# Shaping a minibinder against a Paenibacillus DinB-like protein

The starting design is a 67-residue minibinder that lays two helices across a mostly helical face of its target, a DinB-like domain-containing protein from Paenibacillus. Every structure and outcome here is computed, with nothing measured experimentally.

Starting design: SYFLDKELLKGASIKEEILFYALDFFLDQLDDIFEYYGDNVESEDAIKEFDFYLKIFIKMLRKYLGV

Target: MLIRPQTGEYAPHFEPYIQMVPEGEFVKFLEEQTKRLREKWAGIREEQANYRYAEGKWSVKEVIGHMADTERVMQYRMLRIARGDTTPLPGFDEELFARHAGFDRQSMEEIVKGFEIVRESTLALVRQLDDDAWARKGNVADYPATARAIAYNIAGHAEHHMRILNDRYIQA

Backbone model:
Amino acid sequence: MLIRPQTGEYAPHFEPYIQMVPEGEFVKFLEEQTKRLREKWAGIREEQANYRYAEGKWSVKEVIGHMADTERVMQYRMLRIARGDTTPLPGFDEELFARHAGFDRQSMEEIVKGFEIVRESTLALVRQLDDDAWARKGNVADYPATARAIAYNIAGHAEHHMRILNDRYIQA
Amino acid sequence: SYFLDKELLKGASIKEEILFYALDFFLDQLDDIFEYYGDNVESEDAIKEFDFYLKIFIKMLRKYLGV
């Protein structure tokens, strides 16, 4: 059974993201996140899609692209740990990824579809894991991480960025 | 960590480390709120964002310090 991870199951700096995941049906929450993202962002005008709320901040396309990139990395970590692989896994540089991704060259539909494809792959893995797999612990950037903690980080990280989008980018 | 130096964490317990990162996250969000809202930082929308992040921070304090 997928239960909420406890202190010590994840890097401390992910605690705020873990707290953004509500109690209840975890798979349903992931599915609802994807629907909310498409409903609000897939149809926006190109000017709004390229909007940055301040100097040096990402555009809407870059935020959603970052959500997809991060989920790809986290899904890979979740897979390896769930399969019992204890090989130390590296961190990643999100600014570097965003600089080289070319998200601004994609349409908003391509950006949102890219996120949807990644989320469907995550859901396929989540649905197949059993209680033993969820509890397996690995090493991410020298911090302990269980497979279930990574699943919750996927959800919480996405929720964090969706909140930022709603609070600071819609009003532009 | 925009506001806090990670070198302060050397020798810290896991609870102290979690509190450090909770504070760092909260202060980063406050800086972003100030930058976004500017002169409108007293607006209803700015206060709602502030309240959201303050509640996360207080929840972490209660969880790890028992307050």

On binder helix 1, E17, I18 and Y21 gather around target P12, while F25 rests against target P16, Y17, M20 and H160. Farther along, D32 and E35 form salt bridges with target K57, and Y36 meets target Y53, R168 and Q171. On helix 2, E49 pairs with target R168, and M60, K63 and Y64 surround target E15.

Each round makes substitutions in the best binder so far, called the reference.

## Round 1: F25M/Y64Q

Problem: If I introduce F25M/Y64Q, does predicted binding go down?

Solution: Yes, it drops sharply, and the binder cannot be placed reliably. Flexible methionine may poorly replace the ring against target P16, Y17, M20 and H160, and glutamine may not reproduce Y64's hydrogen bonds to target T7 and E15.

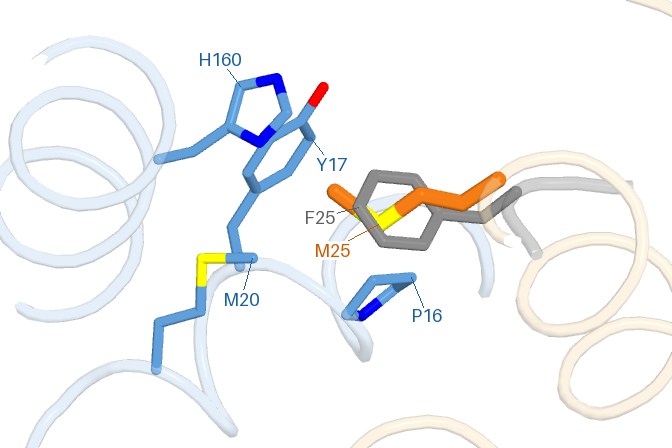
F25M beside target P16, Y17, M20 and H160, with the old side chain gray, the new one orange and target residues blue. Each close-up shows one of several predicted models, with close polar atoms joined by dashes; the text follows the consensus of the predictions, so the two can differ.

## Round 2: I14A/E17F/E49D

Problem: Is it correct that I14A/E17F/E49D outperforms the reference in predicted binding?

Solution: No, it underperforms. A14 gives up a faint contact with target G8, and F17 only grazes target P12. The shorter D49 keeps the salt bridge to target R168 but stops resting on target D167. These small losses may add up.

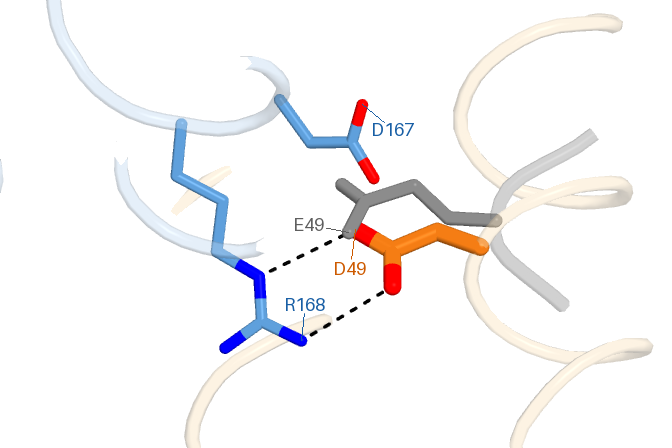
E49D beside target D167 and R168.

## Round 3: Q29Y/E35Y/K59Q

Problem: How would Q29Y/E35Y/K59Q change engagement with the target?

Solution: It greatly weakens predicted engagement. Uncharged Y35 loses the salt bridge to target K57, a plausible cause. Q59 also loosens contact with target Q19, and bulky Y29 merely brushes target I164 and R168.

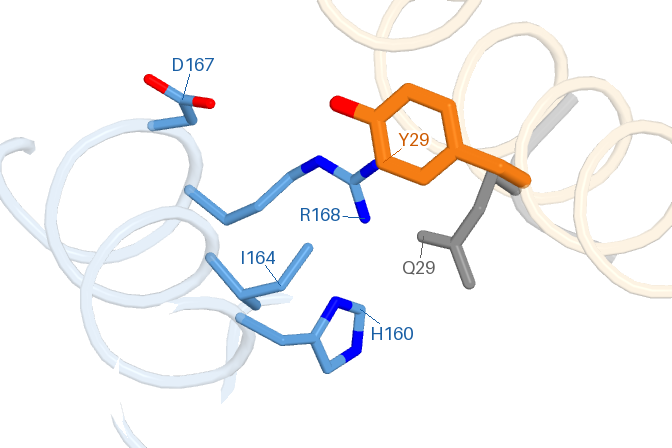
Q29Y beside target H160, I164, D167 and R168.

## Round 4: F25V/I56Y

Problem: Predict which way F25V/I56Y shifts affinity.

Solution: Downward; affinity likely falls steeply, and no dependable binding arrangement emerges. Both original side chains touch target M20. Valine may underfill that patch while tyrosine crowds it.

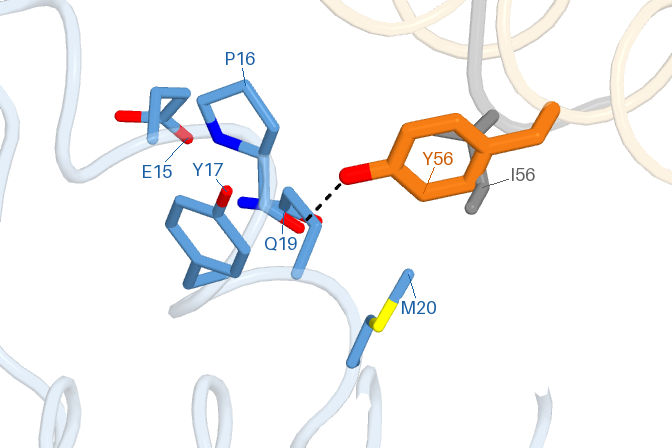
I56Y beside target E15, P16, Y17, Q19 and M20.

## Round 5: I18V/F25E

Problem: Is the binder worse after I18V/F25E?

Solution: Yes, it is predicted to bind far worse. E25 keeps target P16 but loses target Y17, M20 and H160, and the smaller V18 loses target E15. A carboxylate probably suits the largely nonpolar patch under position 25 poorly.

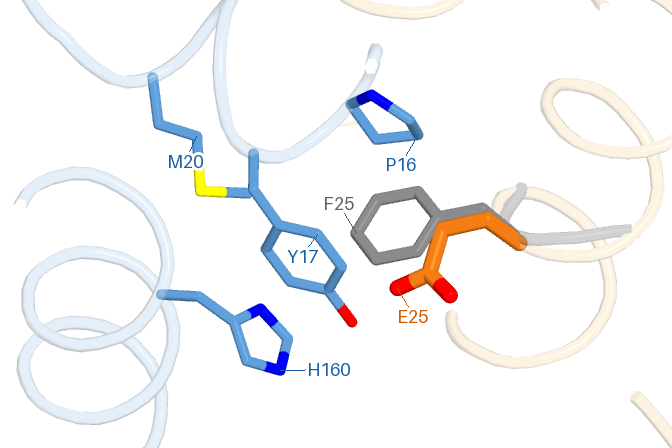
F25E beside target P16, Y17, M20 and H160.

## Round 6: E49R/F52E/K63M

Problem: If I introduce E49R/F52E/K63M, does modelled binding go down?

Solution: Yes, it drops heavily, leaving the binder's placement uncertain. The substitutions remove the charges that pair with target R168 and E15, plus the ring against target R163. Binder R49 may also repel target R168.

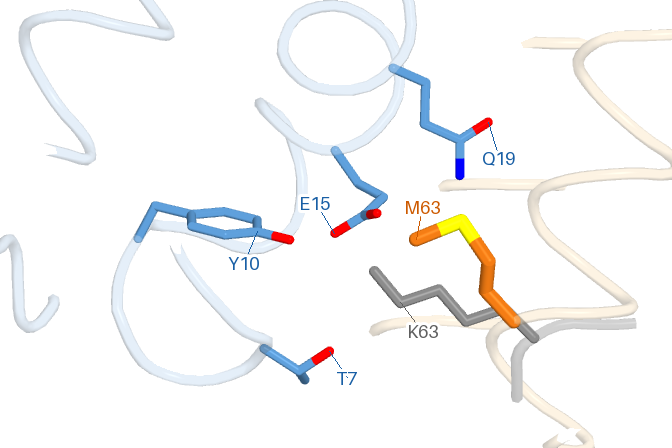
K63M beside target T7, Y10, E15 and Q19, with the variant laid onto the earlier design's pose.

## Round 7: D32Y/D45Y/E49D

Problem: Is it correct that D32Y/D45Y/E49D outperforms the reference in computed binding?

Solution: No, it underperforms badly, with no trustworthy docking. Tyrosine cannot replace D32's salt bridges to target K57 and R168. That seems a likelier cause than changing D45, which only skims target Q171, or shortening the acid at position 49.

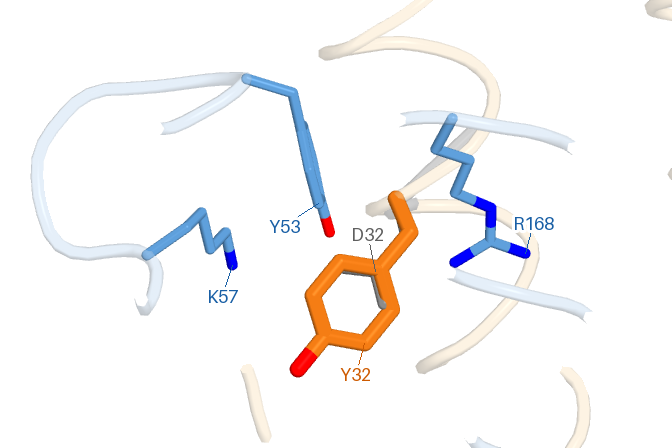
D32Y beside target Y53, K57 and R168.

## Round 8: A22S/Y36A/M60I

Problem: How would A22S/Y36A/M60I change engagement?

Solution: It greatly strengthens predicted engagement and becomes the reference. A36 still touches target Y53 and R168, though the hydrogen bond to target Q171 goes. Binder Y37 now hydrogen-bonds to the backbone of target D167, and binder E49 settles against target R168, suggesting that less bulk allows a closer fit. Branched I60 retains target E15, P16 and Q19, while S22 gains light contact with the first two.

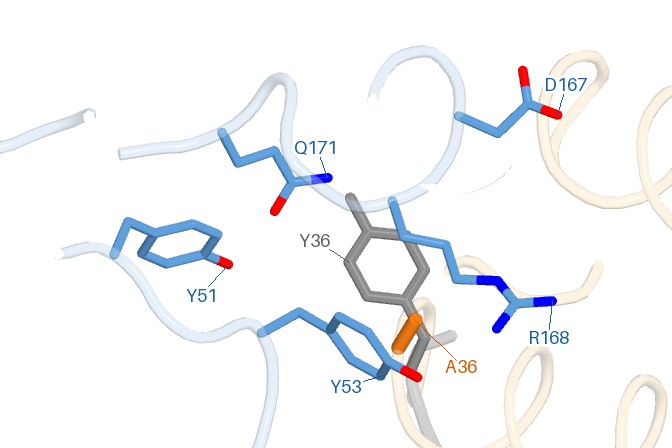
Y36A beside target Y51, Y53, D167, R168 and Q171.

## Round 9: S1M/I14E

Problem: Predict which way S1M/I14E shifts affinity.

Solution: Neither way; affinity is likely about unchanged, so the reference stays. Position 1 has no lasting target contact in either form. E14 trades packing against target T7 for glancing contact with target T7 and G8, apparently a tolerant edge.

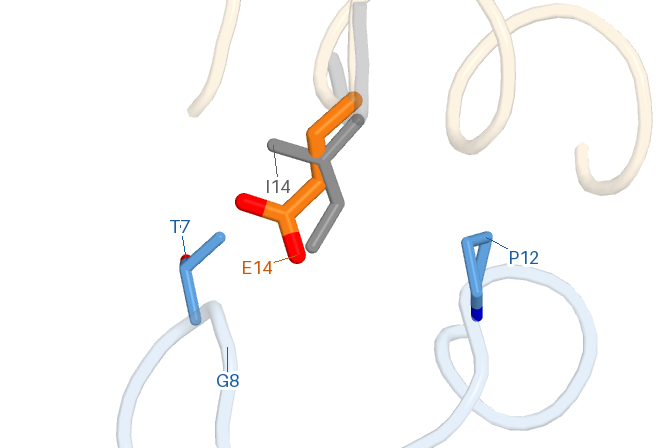
I14E beside target T7, G8 and P12.

## Round 10: F52V/Y64I

Problem: Is the binder worse after F52V/Y64I?

Solution: No, predicted binding is about the same, and the reference stands. V52 loses target M20, and I64 abandons target T7 and E15. Neighbours may compensate: binder I56 reaches target M20, and binder K63 hydrogen-bonds to target T7 and Y10.

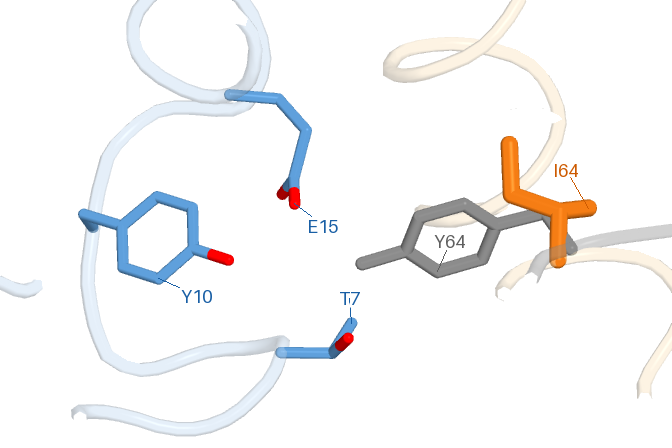
Y64I beside target T7, Y10 and E15.

## Round 11: S22A/I60M

Problem: If I introduce S22A/I60M, does predicted binding go down?

Solution: Yes, it drops. A22 loses serine's light contacts, while M60 touches the same residues as isoleucine. Elsewhere, binder Y53 leaves target M20 and H160, hinting that these reversions subtly reseat helix 2.

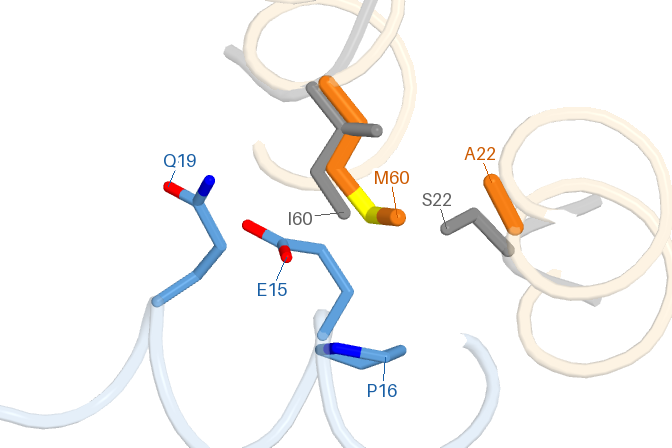
I60M and S22A beside target E15, P16 and Q19.

## Round 12: E17Y/F25T

Problem: Is it correct that E17Y/F25T outperforms the reference in modelled binding?

Solution: No, it falls far short. Binder Y17 preserves contact with target P12, but small, polar T25 only grazes target P16 and loses the ring's other partners. Vacating that patch is the likely cost.

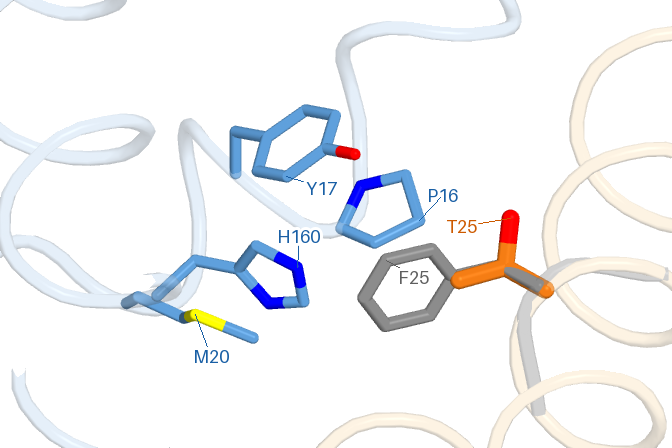
F25T beside target P16, Y17, M20 and H160.

## Round 13: I18W/Q29Y/Y64N

Problem: How would I18W/Q29Y/Y64N change engagement?

Solution: It severely weakens predicted engagement. W18 spreads onto target T7, Y10 and A11, yet binder F25 loses target Y17 and M20, perhaps levered away by the bulk. Y29 forfeits glutamine's hydrogen bond to target R168, and N64 no longer reaches target T7 or E15.

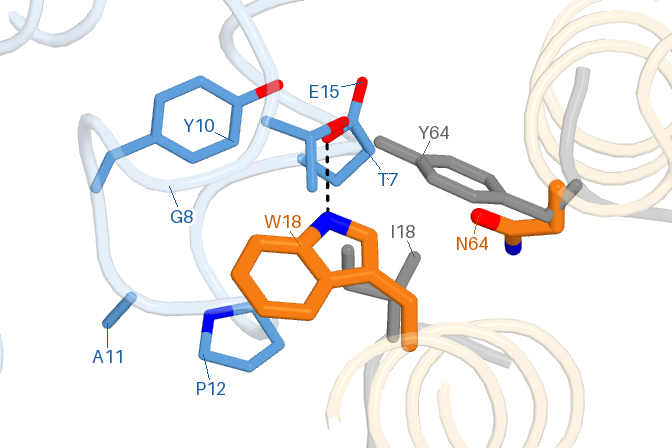
I18W and Y64N beside target T7, G8, Y10, A11, P12 and E15.

## Round 14: A36Y/I60M

Problem: Predict which way A36Y/I60M shifts affinity.

Solution: Downward; affinity likely drops a long way. Y36 gains a hydrogen bond to the backbone of target R168, but binder Q29 and Y37 lose theirs to the target, and M60 loses target P16. The fall exceeds that of round 11, which shares I60M, suggesting that bulk at position 36 obstructs its neighbours.

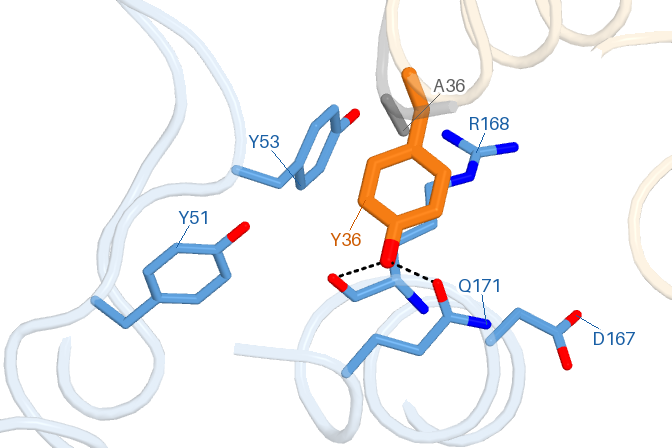
A36Y beside target Y51, Y53, D167, R168 and Q171.

## Round 15: I18M/E49M

Problem: Is the binder worse after I18M/E49M?

Solution: Yes, computed binding is much worse. M18 slips off target P12. Neutral M49 removes a like-charge encounter with target D167 but sacrifices the salt bridge to target R168, probably a poor trade.

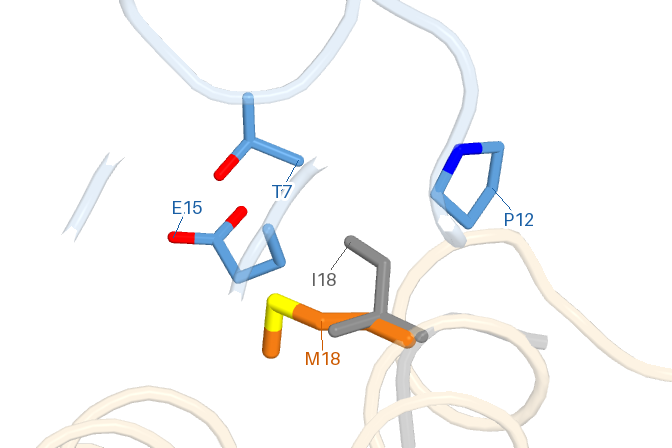
I18M beside target T7, P12 and E15.

## Round 16: I14E/I56D

Problem: If I introduce I14E/I56D, does predicted binding go down?

Solution: No, it holds roughly steady, and the reference is kept. E14 adds a hydrogen bond to the backbone of target G8. D56 exchanges packing against target P16 and Q19 for hydrogen bonds to the latter. Polar gains may offset the lost packing.

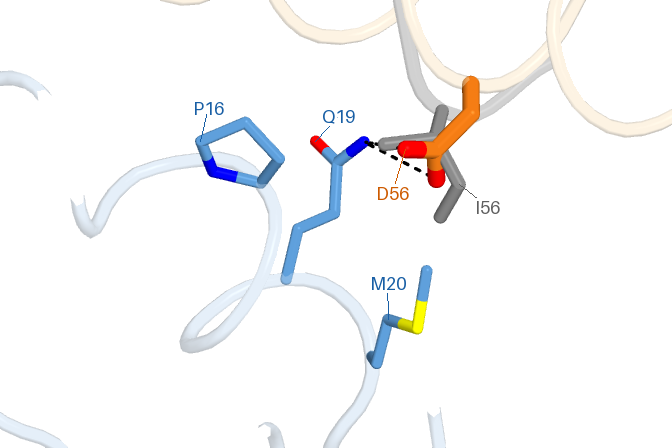
I56D beside target P16, Q19 and M20.

## Round 17: S22A/L30A

Problem: Is it correct that S22A/L30A outperforms the reference in predicted binding?

Solution: No, it is on par and is not adopted. A22 still brushes target P16, and position 30 stays off the interface. Serine therefore looks dispensable, pointing to I60M as the likelier cost in round 11.

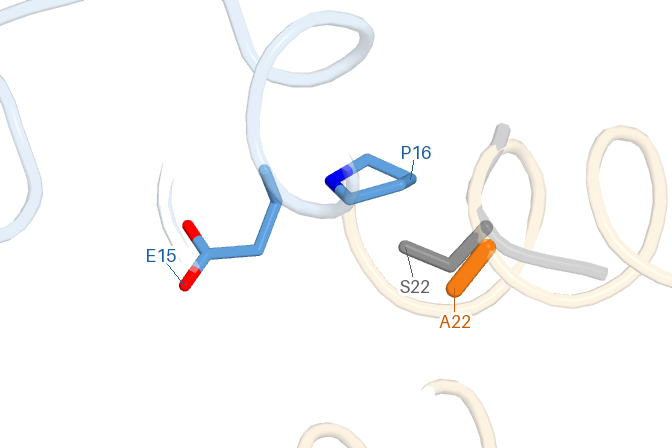
S22A beside target E15 and P16.

## Round 18: D32Y/E49G/K63F

Problem: How would D32Y/E49G/K63F change engagement?

Solution: It weakens modelled engagement drastically. These positions lose their salt bridges to target K57, R168 and E15, and the binder sits differently, with F63 against target P12. The charge pairs probably help hold it in register.

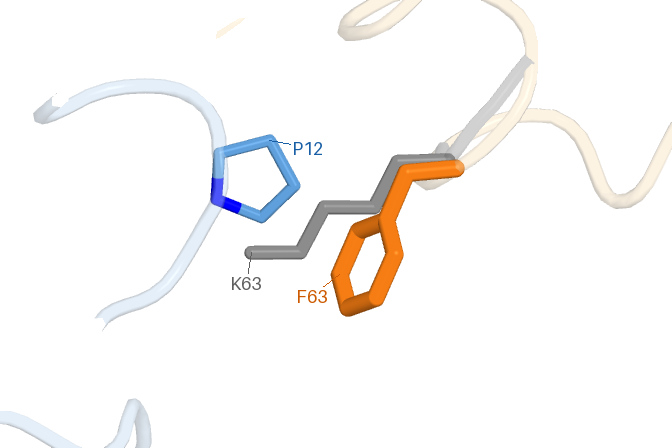
K63F beside target P12, with the old binder laid onto the new pose.

## Round 19: Q29E/E49D

Problem: Predict which way Q29E/E49D shifts affinity.

Solution: Upward; affinity likely rises, and this becomes the reference. E29 turns a hydrogen bond with target R168 into a salt bridge and leans on target H160, while D49 keeps glutamate's contacts. The added charge is a plausible explanation, though neither substitution is tested alone.

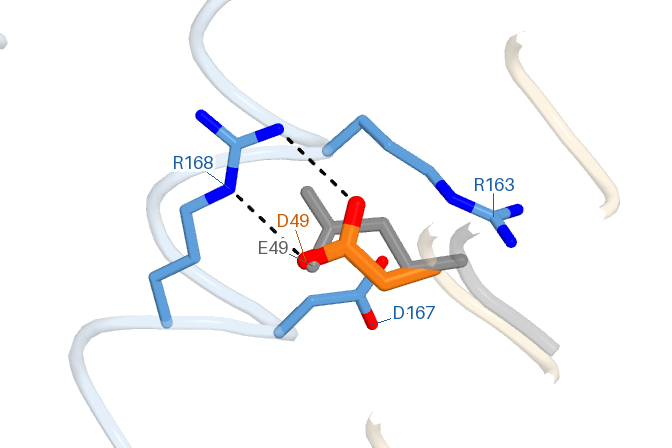
E49D beside target R163, D167 and R168.

## What this target wants from a binder

The best design carries A22S/Q29E/Y36A/E49D/M60I. Its interface is modelled with confidence, and it is predicted to bind far better than the start.

Final design: SYFLDKELLKGASIKEEILFYSLDFFLDELDDIFEAYGDNVESEDAIKDFDFYLKIFIKILRKYLGV

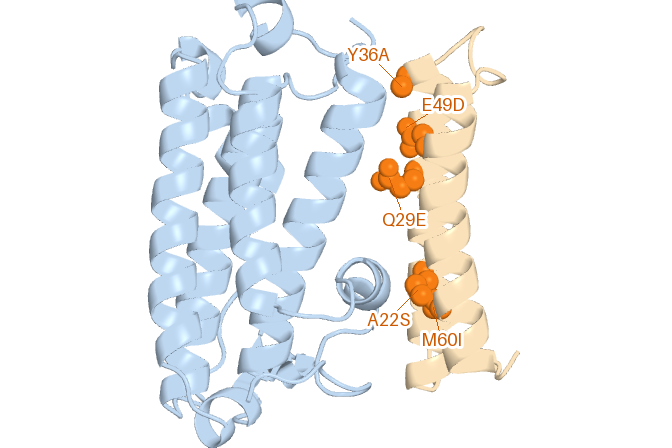
The final complex, with the target pale blue, the binder pale orange and side chains that differ from the start as orange spheres.

Because substitutions always come in groups, each positional preference is an inference. The predictions favor phenylalanine at binder position 25, covering target P16, Y17, M20 and H160; every variant replacing it fares far worse. They also favor isoleucine at binder positions 18 and 60, against the target stretch from P12 to Q19.

Around target K57 and R168, they favor acids at binder positions 29, 32, 35 and 49. Small alanine at 36 appears to let binder Y37 reach the target backbone, and binder K63 complements target E15. Binder positions 1, 14, 22, 30, 52, 56 and 64 tolerate at least some change.

The predictions argue against removing the salt bridges, giving up the ring at 25, or putting large aromatics at 18, 29 or 36, where any new contact may come at the expense of a neighbour's.